Antibody variants against the chaperone modulator CbpM

Target, CbpM from Cyclobacteriaceae: MKKTEMITIQTFCTYHGVEDSLIYRLEEVGLINVYEIEEQKYLEEDKLSELERLVRIYKDLGLSPEGIDVVVQLLEKIDRLQQENNYLLQKIRRLDQ

Starting antibody Fv, numbered sequentially along each chain: VH: EVQLQQSGAELVRAGSSVKMSCKASGYTFTDFAINWVKQRPGQGLEWIGYINPYNGKTKYNEKFKGKTTLTVDKSSSTAYMQLRSLTSEDSAVYFCARIFIISLKVLFFYWGQGTTLTVSS VL: DISMTQGTSSLSARLGDRVTISCRASQDISNKLNWYQQKPDGTVSLLIYYASNLASGVPSRFSGSGSGTDYSLTISTLEQEDIATYFCQQYQNLPKTFGGGTKLEIK

A model of the two together, with the target as the first chain:
Amino acid sequence: MKKTEMITIQTFCTYHGVEDSLIYRLEEVGLINVYEIEEQKYLEEDKLSELERLVRIYKDLGLSPEGIDVVVQLLEKIDRLQQENNYLLQKIRRLDQ
Amino acid sequence: EVQLQQSGAELVRAGSSVKMSCKASGYTFTDFAINWVKQRPGQGLEWIGYINPYNGKTKYNEKFKGKTTLTVDKSSSTAYMQLRSLTSEDSAVYFCARIFIISLKVLFFYWGQGTTLTVSS
Amino acid sequence: DISMTQGTSSLSARLGDRVTISCRASQDISNKLNWYQQKPDGTVSLLIYYASNLASGVPSRFSGSGSGTDYSLTISTLEQEDIATYFCQQYQNLPKTFGGGTKLEIK
């Protein structure tokens, strides 16, 4: 797939019905990156799915960006532990043969 | 499809001002800067500056400060460049260009067809 | 200001020749260099972006290479439609600057 153009914060916020202050708060806690090019602020197209997920968490669960940051970190830790568990299970299966 | 339609050729007297236009279509006009470039006959290209159509902020090449004013009209999706105190050195083709931004490191111009300005004594 | 120097202002070659146009920056521009083609009718279009990437719709006989301060545009097999003036452009620093152009003609 060819990479498409970056989109502005304004376009994203209009489409998803959120204030741009939410985007800046998510950036402040380190959950997303915002890029400034020629006096405008842009989001990477390939990171939009993750940002949409964060916006859904904000809207549906009422968590602050700081709360969302904690949740995201815990989910990442769970994913890492699950990958390690799967790796160890595969090693055990080879030993039982 | 992105299109930039520039106004027609201009013949003007030295000492006067001219305002040329660049009408954009096929995208959200306020999302991307409009750059302007000068090309004198048989010579290279000089970057004049850009304007952010969302907030009207401009950045000028120092060489063109005082000579040029960049503006936009959001309602008509049109960028304008005004040149004042015209001399024969202002005779050139002037291009508008929309910036395309693929990533932080990858950006380039999409060019309009150019407007020829001829300044007579 | 970063000055951009193209090695020649004019180049003559025969159909089918391999043609290389050079572009040198006065300082490192980290591959933030585009090549534009200006046809005889004055229209300008993108050929190569970010030093080496072929723009959409541009024939594969065009290629870009280089890094740091030295860049080049190559046409592997020159065709009639390639008669044009070629400009390199840097966007590492403002003001954006262009090379002086290389006018390509068929012998």

The structures and binding effects described here were predicted by computation, not measured.

(1) The starting design was the first parent. Heavy-chain position 99, in CDR-H3 against target E38, was changed from I to M. Predicted binding was weaker. The variant could not be placed reliably on the target, so its contacts offered no explanation.

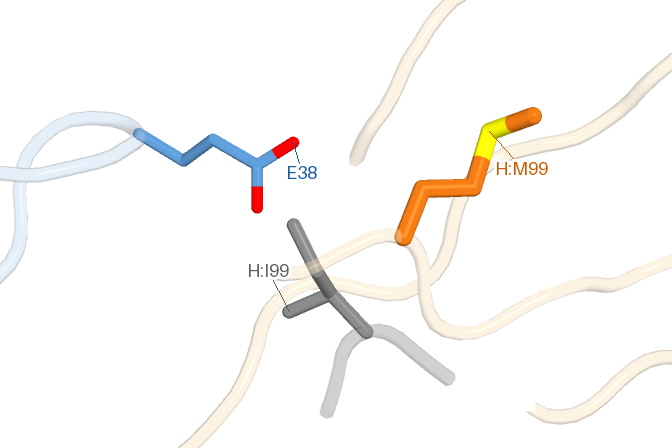
Heavy-chain I (gray) to M (orange) at position 99, with target E38 (blue). Each close-up shows one of several predicted models, with close polar atoms joined by dashes; the text goes by what most predictions agree on, which may be fewer bonds.

(2) In CDR-H1, heavy-chain position 31 went from D to Q. The aspartate had hydrogen-bonded to target T8 and T11 and, through its backbone, to target Y42. Predicted binding was about the same. Glutamine kept the latter two bonds and still touched T8, suggesting that a negative charge was dispensable here.

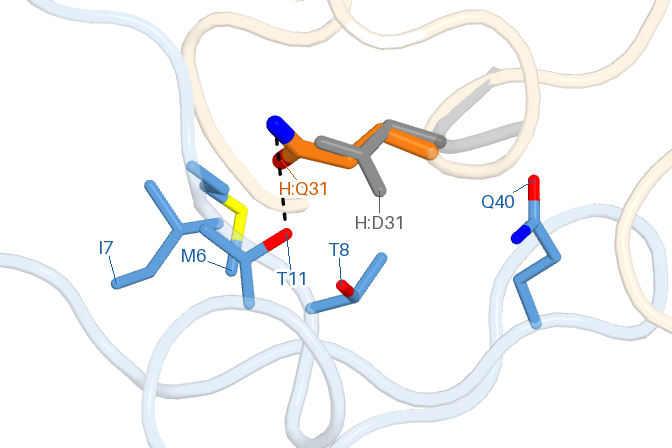
Heavy-chain D to Q at position 31, with target T8 and T11.

(3) F was changed to A at heavy-chain position 32, removing a CDR-H1 ring that lay against target E5 and Y42. Predicted binding was stronger, and this variant became the parent. Alanine only grazed target Q40, while heavy-chain A33 and L104 lost their packing against target E38 and I37, respectively. These losses did not explain the gain, though the ring may have crowded the interface.

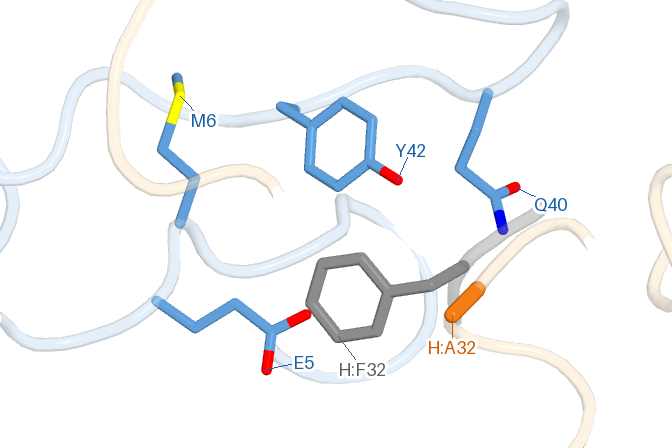
Heavy-chain F to A at position 32, with target E5, Q40 and Y42.

(4) Heavy-chain position 31 was changed from D to E. In this parent, aspartate bonded to target T8 and T11, and its backbone to target Q40. Predicted binding hardly moved. Glutamate lost the backbone bond but retained both threonine partners, so the site appeared to tolerate a longer polar side chain.

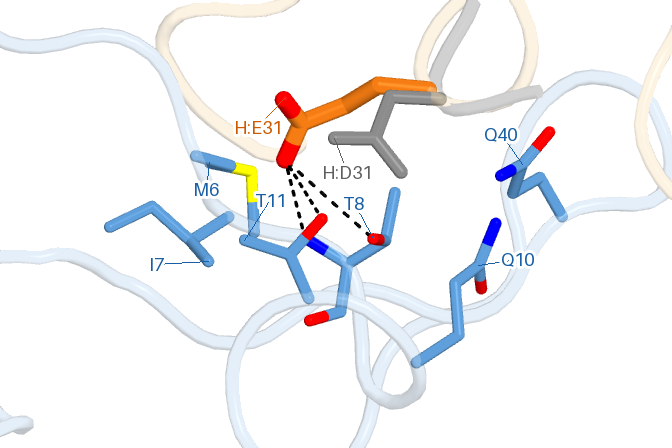
Heavy-chain D to E at position 31, with target T8, T11 and Q40.

(5) In CDR-H2, Y was changed to N at heavy-chain position 50, where the ring rested on target E38 and E39. The result was weaker predicted binding. No dependable binding geometry emerged, but asparagine may have been too small to cover this target loop.

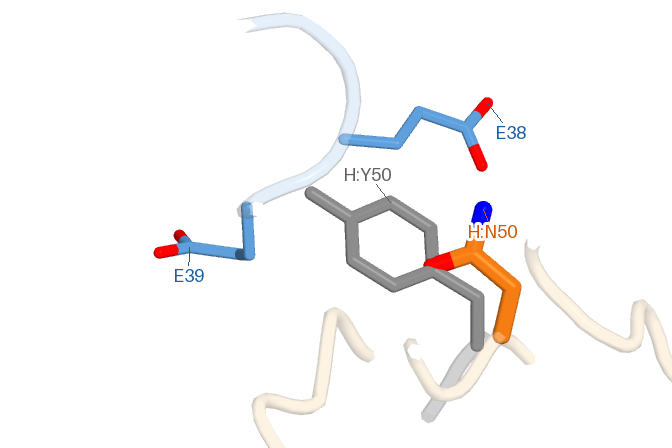
Heavy-chain Y to N at position 50, overlaid on the parent's pose, with target E38 and E39.

(6) Heavy-chain position 52, also in CDR-H2, went from N to S. Asparagine had touched target E39 and Q40 and hydrogen-bonded to the E39 backbone. Predicted binding was much stronger, making this the new parent. Serine kept that bond, heavy-chain Y54 settled against target Q40, and heavy-chain N55 gained a hydrogen bond to target E39. Heavy-chain D31 lost its bond to target Q40, and heavy-chain Y50 its contact with target E39. The smaller residue probably let its neighbours fit the target loop more closely.

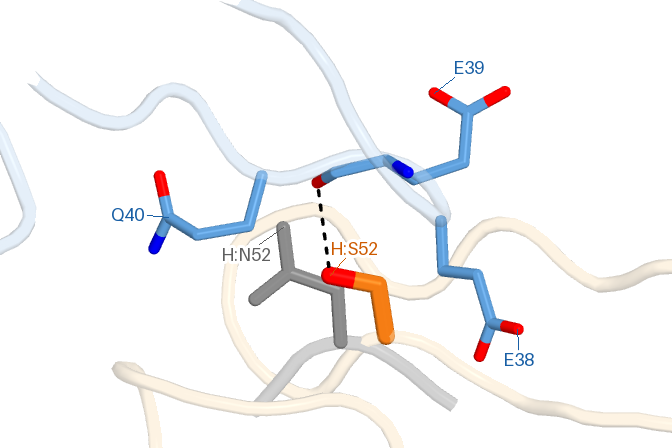
Heavy-chain N to S at position 52, with target E38, E39 and Q40.

(7) F was changed to H at heavy-chain position 100, a CDR-H3 site leaning on target E5. The variant had weaker predicted binding. Histidine still met E5 and added a hydrogen bond to the target T4 backbone, but heavy-chain I102 lost contact with target K3. The new bond may not have repaid the cost of burying a more polar ring.

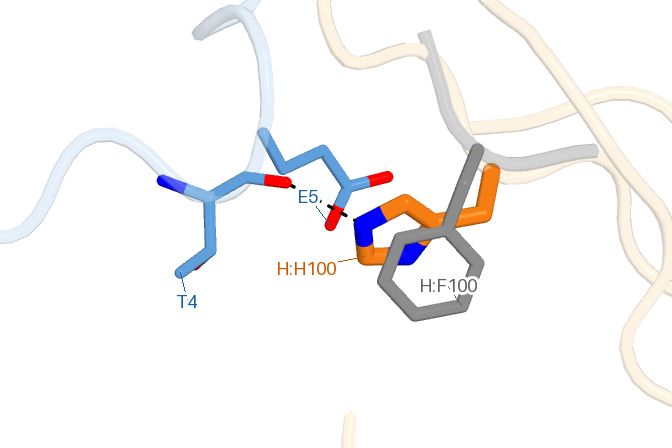
Heavy-chain F to H at position 100, with target T4 and E5.

(8) Heavy-chain position 99, in contact with target E38, was changed from I to L. Predicted binding was far weaker. Leucine still reached E38, but heavy-chain Y54 lost its bond to target Q10 and its contact with target Q40, as other heavy-chain residues bonded to those glutamines. Since methionine had also been unfavourable, isoleucine's branching near the backbone probably mattered to the fit.

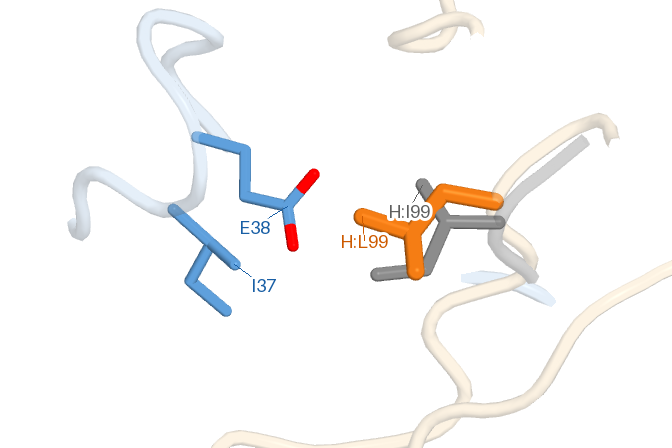
Heavy-chain I to L at position 99, with target I37 and E38.

(9) N was changed to D at heavy-chain position 55, whose amide hydrogen-bonded from CDR-H2 to target E39. Much weaker predicted binding followed. Aspartate scarcely reached E39, and heavy-chain Y54 came away from target Q40. Replacing a hydrogen-bond donor with a negative charge likely repelled the glutamate.

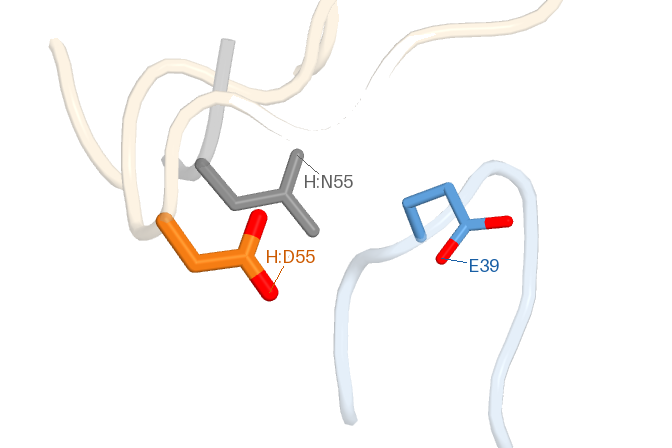
Heavy-chain N to D at position 55, with target E39.

(10) In CDR-H1, heavy-chain position 33 went from A to R. Alanine had made only marginal contact with target E38. Predicted binding became far weaker, and the modelled arrangement was uncertain. Despite its complementary charge, arginine may simply have lacked room.

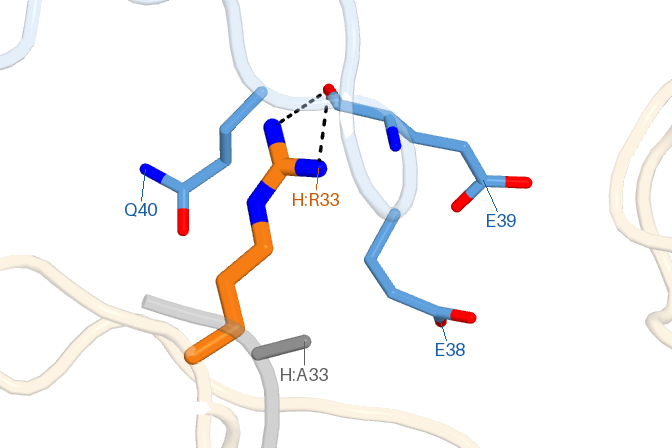
Heavy-chain A to R at position 33, with target E38, E39 and Q40.

(11) S was changed to A at heavy-chain position 52, where serine bonded to the target E39 backbone. Predicted binding was much weaker. Alanine touched target E39 and Q40 without bonding to either. Heavy-chain N55 switched from the side chain of target E39 to its backbone, and heavy-chain Y54 lost its bond to target Q10 and contact with Q40. The serine hydroxyl thus seemed to organise the surrounding loop.

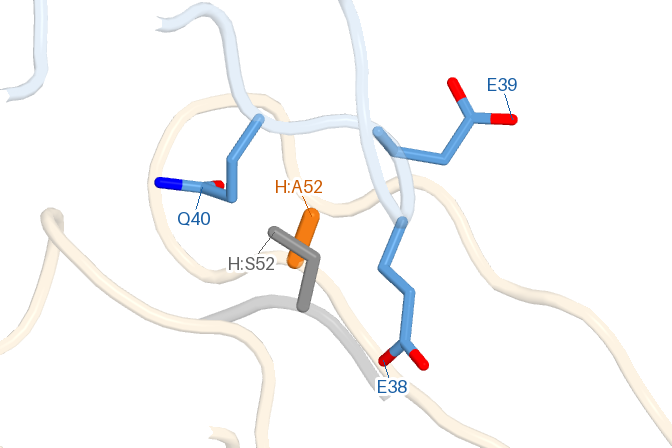
Heavy-chain S to A at position 52, with target E38, E39 and Q40.

(12) Heavy-chain position 52, beside target E39, was next changed from S to R. This gave far weaker predicted binding. Arginine kept the backbone bond and added one to target Q40, and heavy-chain K59 formed a salt bridge with target E39. However, heavy-chain T30 and D31 lost their bonds to target Q40 and T8, respectively. The bulky side chain probably shifted CDR-H1 relative to the target.

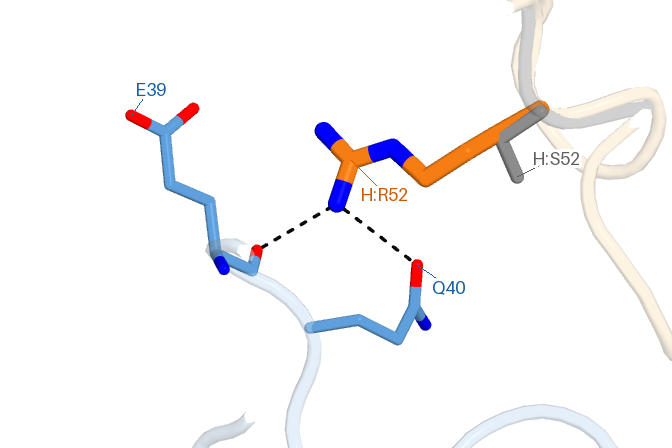
Heavy-chain S to R at position 52, with the parent overlaid on the variant's pose beside target E39 and Q40.

(13) K was changed to R at heavy-chain position 57, which lay along target E39 from CDR-H2. Predicted binding was weaker. Arginine preserved the contact and added a salt bridge to E39, so the contacts did not account for the decline.

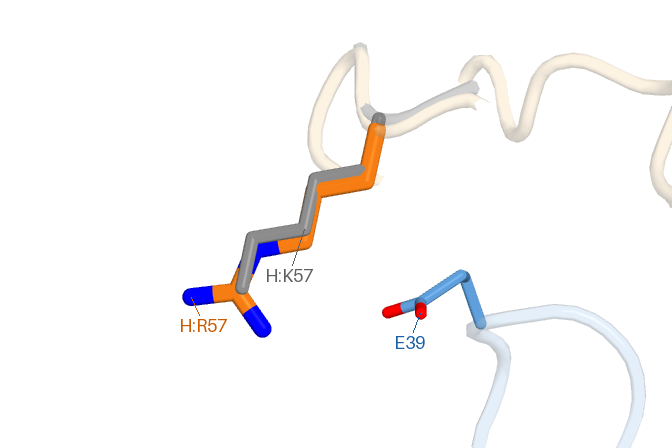
Heavy-chain K to R at position 57, with target E39.

(14) At the base of CDR-H3, heavy-chain position 98 went from R to H. Arginine had formed a salt bridge with target E5. The variant showed much weaker predicted binding and had no trustworthy placement on the target. Histidine, shorter and mostly uncharged, presumably could not sustain the bridge.

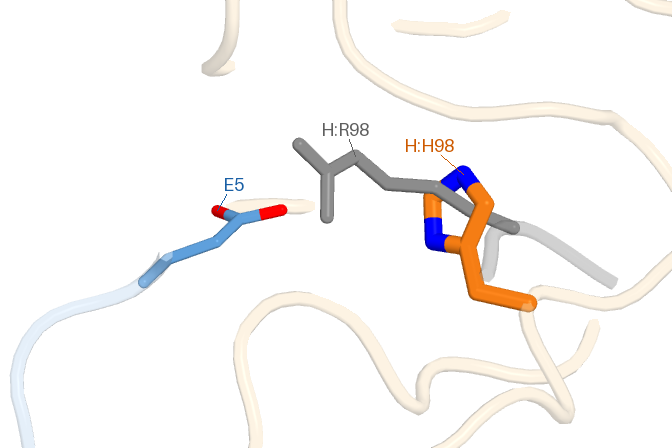
Heavy-chain R to H at position 98, overlaid on the parent's pose, with target E5.

(15) K was changed to Q at heavy-chain position 105, a CDR-H3 site without consistent target contact. Predicted binding was stronger, and the variant became the parent. Glutamine made no lasting contact either, but heavy-chain I102 now touched target T4, and heavy-chain S103 hydrogen-bonded to target E45 through both backbone and side chain. The benefit was probably indirect, arising from how the loop sat.

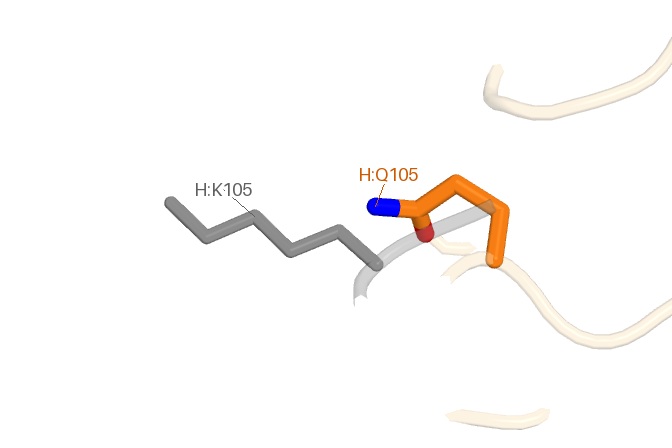
Heavy-chain K to Q at position 105, with no target residue near enough to show.

(16) In CDR-L2, light-chain position 53 was changed from N to D. Asparagine had no persistent partner on the target. Predicted binding was essentially unchanged. Aspartate merely brushed target K3, apparently too loosely for the opposite charges to help.

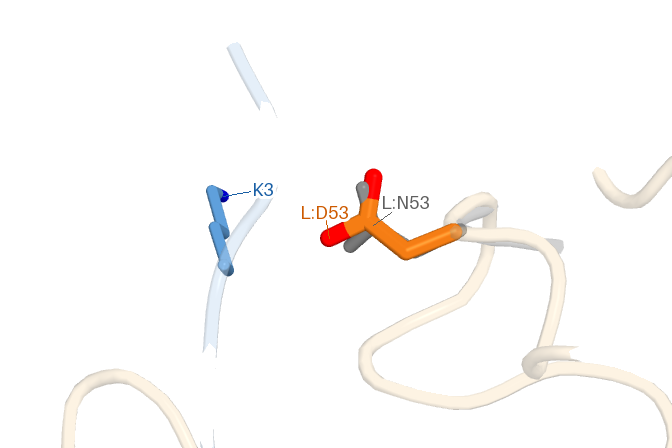
Light-chain N to D at position 53, with target K3.

The best design was variant 15, which carried three heavy-chain changes: F to A at position 32, N to S at position 52 and K to Q at position 105. Its predicted binding was much stronger than that of the starting design, and its interface was modelled with moderate confidence.

Final sequence: VH: EVQLQQSGAELVRAGSSVKMSCKASGYTFTDAAINWVKQRPGQGLEWIGYISPYNGKTKYNEKFKGKTTLTVDKSSSTAYMQLRSLTSEDSAVYFCARIFIISLQVLFFYWGQGTTLTVSS VL: DISMTQGTSSLSARLGDRVTISCRASQDISNKLNWYQQKPDGTVSLLIYYASNLASGVPSRFSGSGSGTDYSLTISTLEQEDIATYFCQQYQNLPKTFGGGTKLEIK

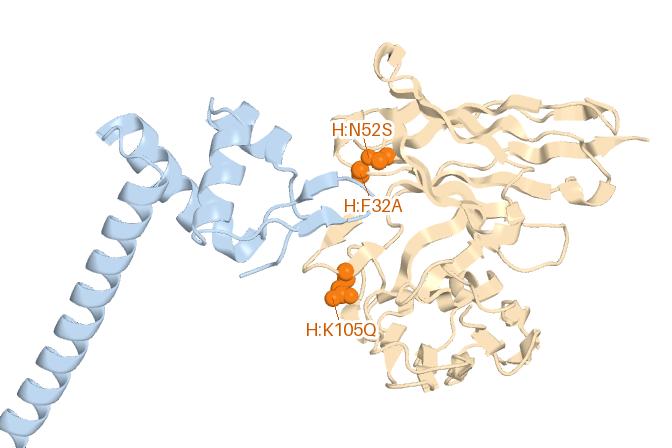
The final complex, with the target pale blue, the binder pale orange and the changed side chains as orange spheres.

Overall, the predictions favoured a binder that surrounded the target's E38–Q40 loop with hydrogen-bond donors and closely fitting side chains. Target E38 was held by light-chain K96 and heavy-chain N35, Y50 and I99, with the aromatic ring preferred at 50 and isoleucine at 99. Target E39 was best served by a small hydroxyl at heavy-chain position 52, a neutral amide at 55 and lysine at 57, while heavy-chain Y54 spanned target Q10 and Q40.

Elsewhere, the predictions favoured the positive charge of heavy-chain R98 and the nonpolar ring of heavy-chain F100 against target E5. Hydrophobic heavy-chain I101 and L104, never varied, together covered target M6, Y35, I37 and Y42. Heavy-chain position 31 accepted D, E or Q, position 32 did better small, and position 105 did better neutral. The models argued against an acid beside target E39, arginine at heavy-chain positions 33, 52 or 57, and counting on an added hydrogen bond or salt bridge to improve the fit.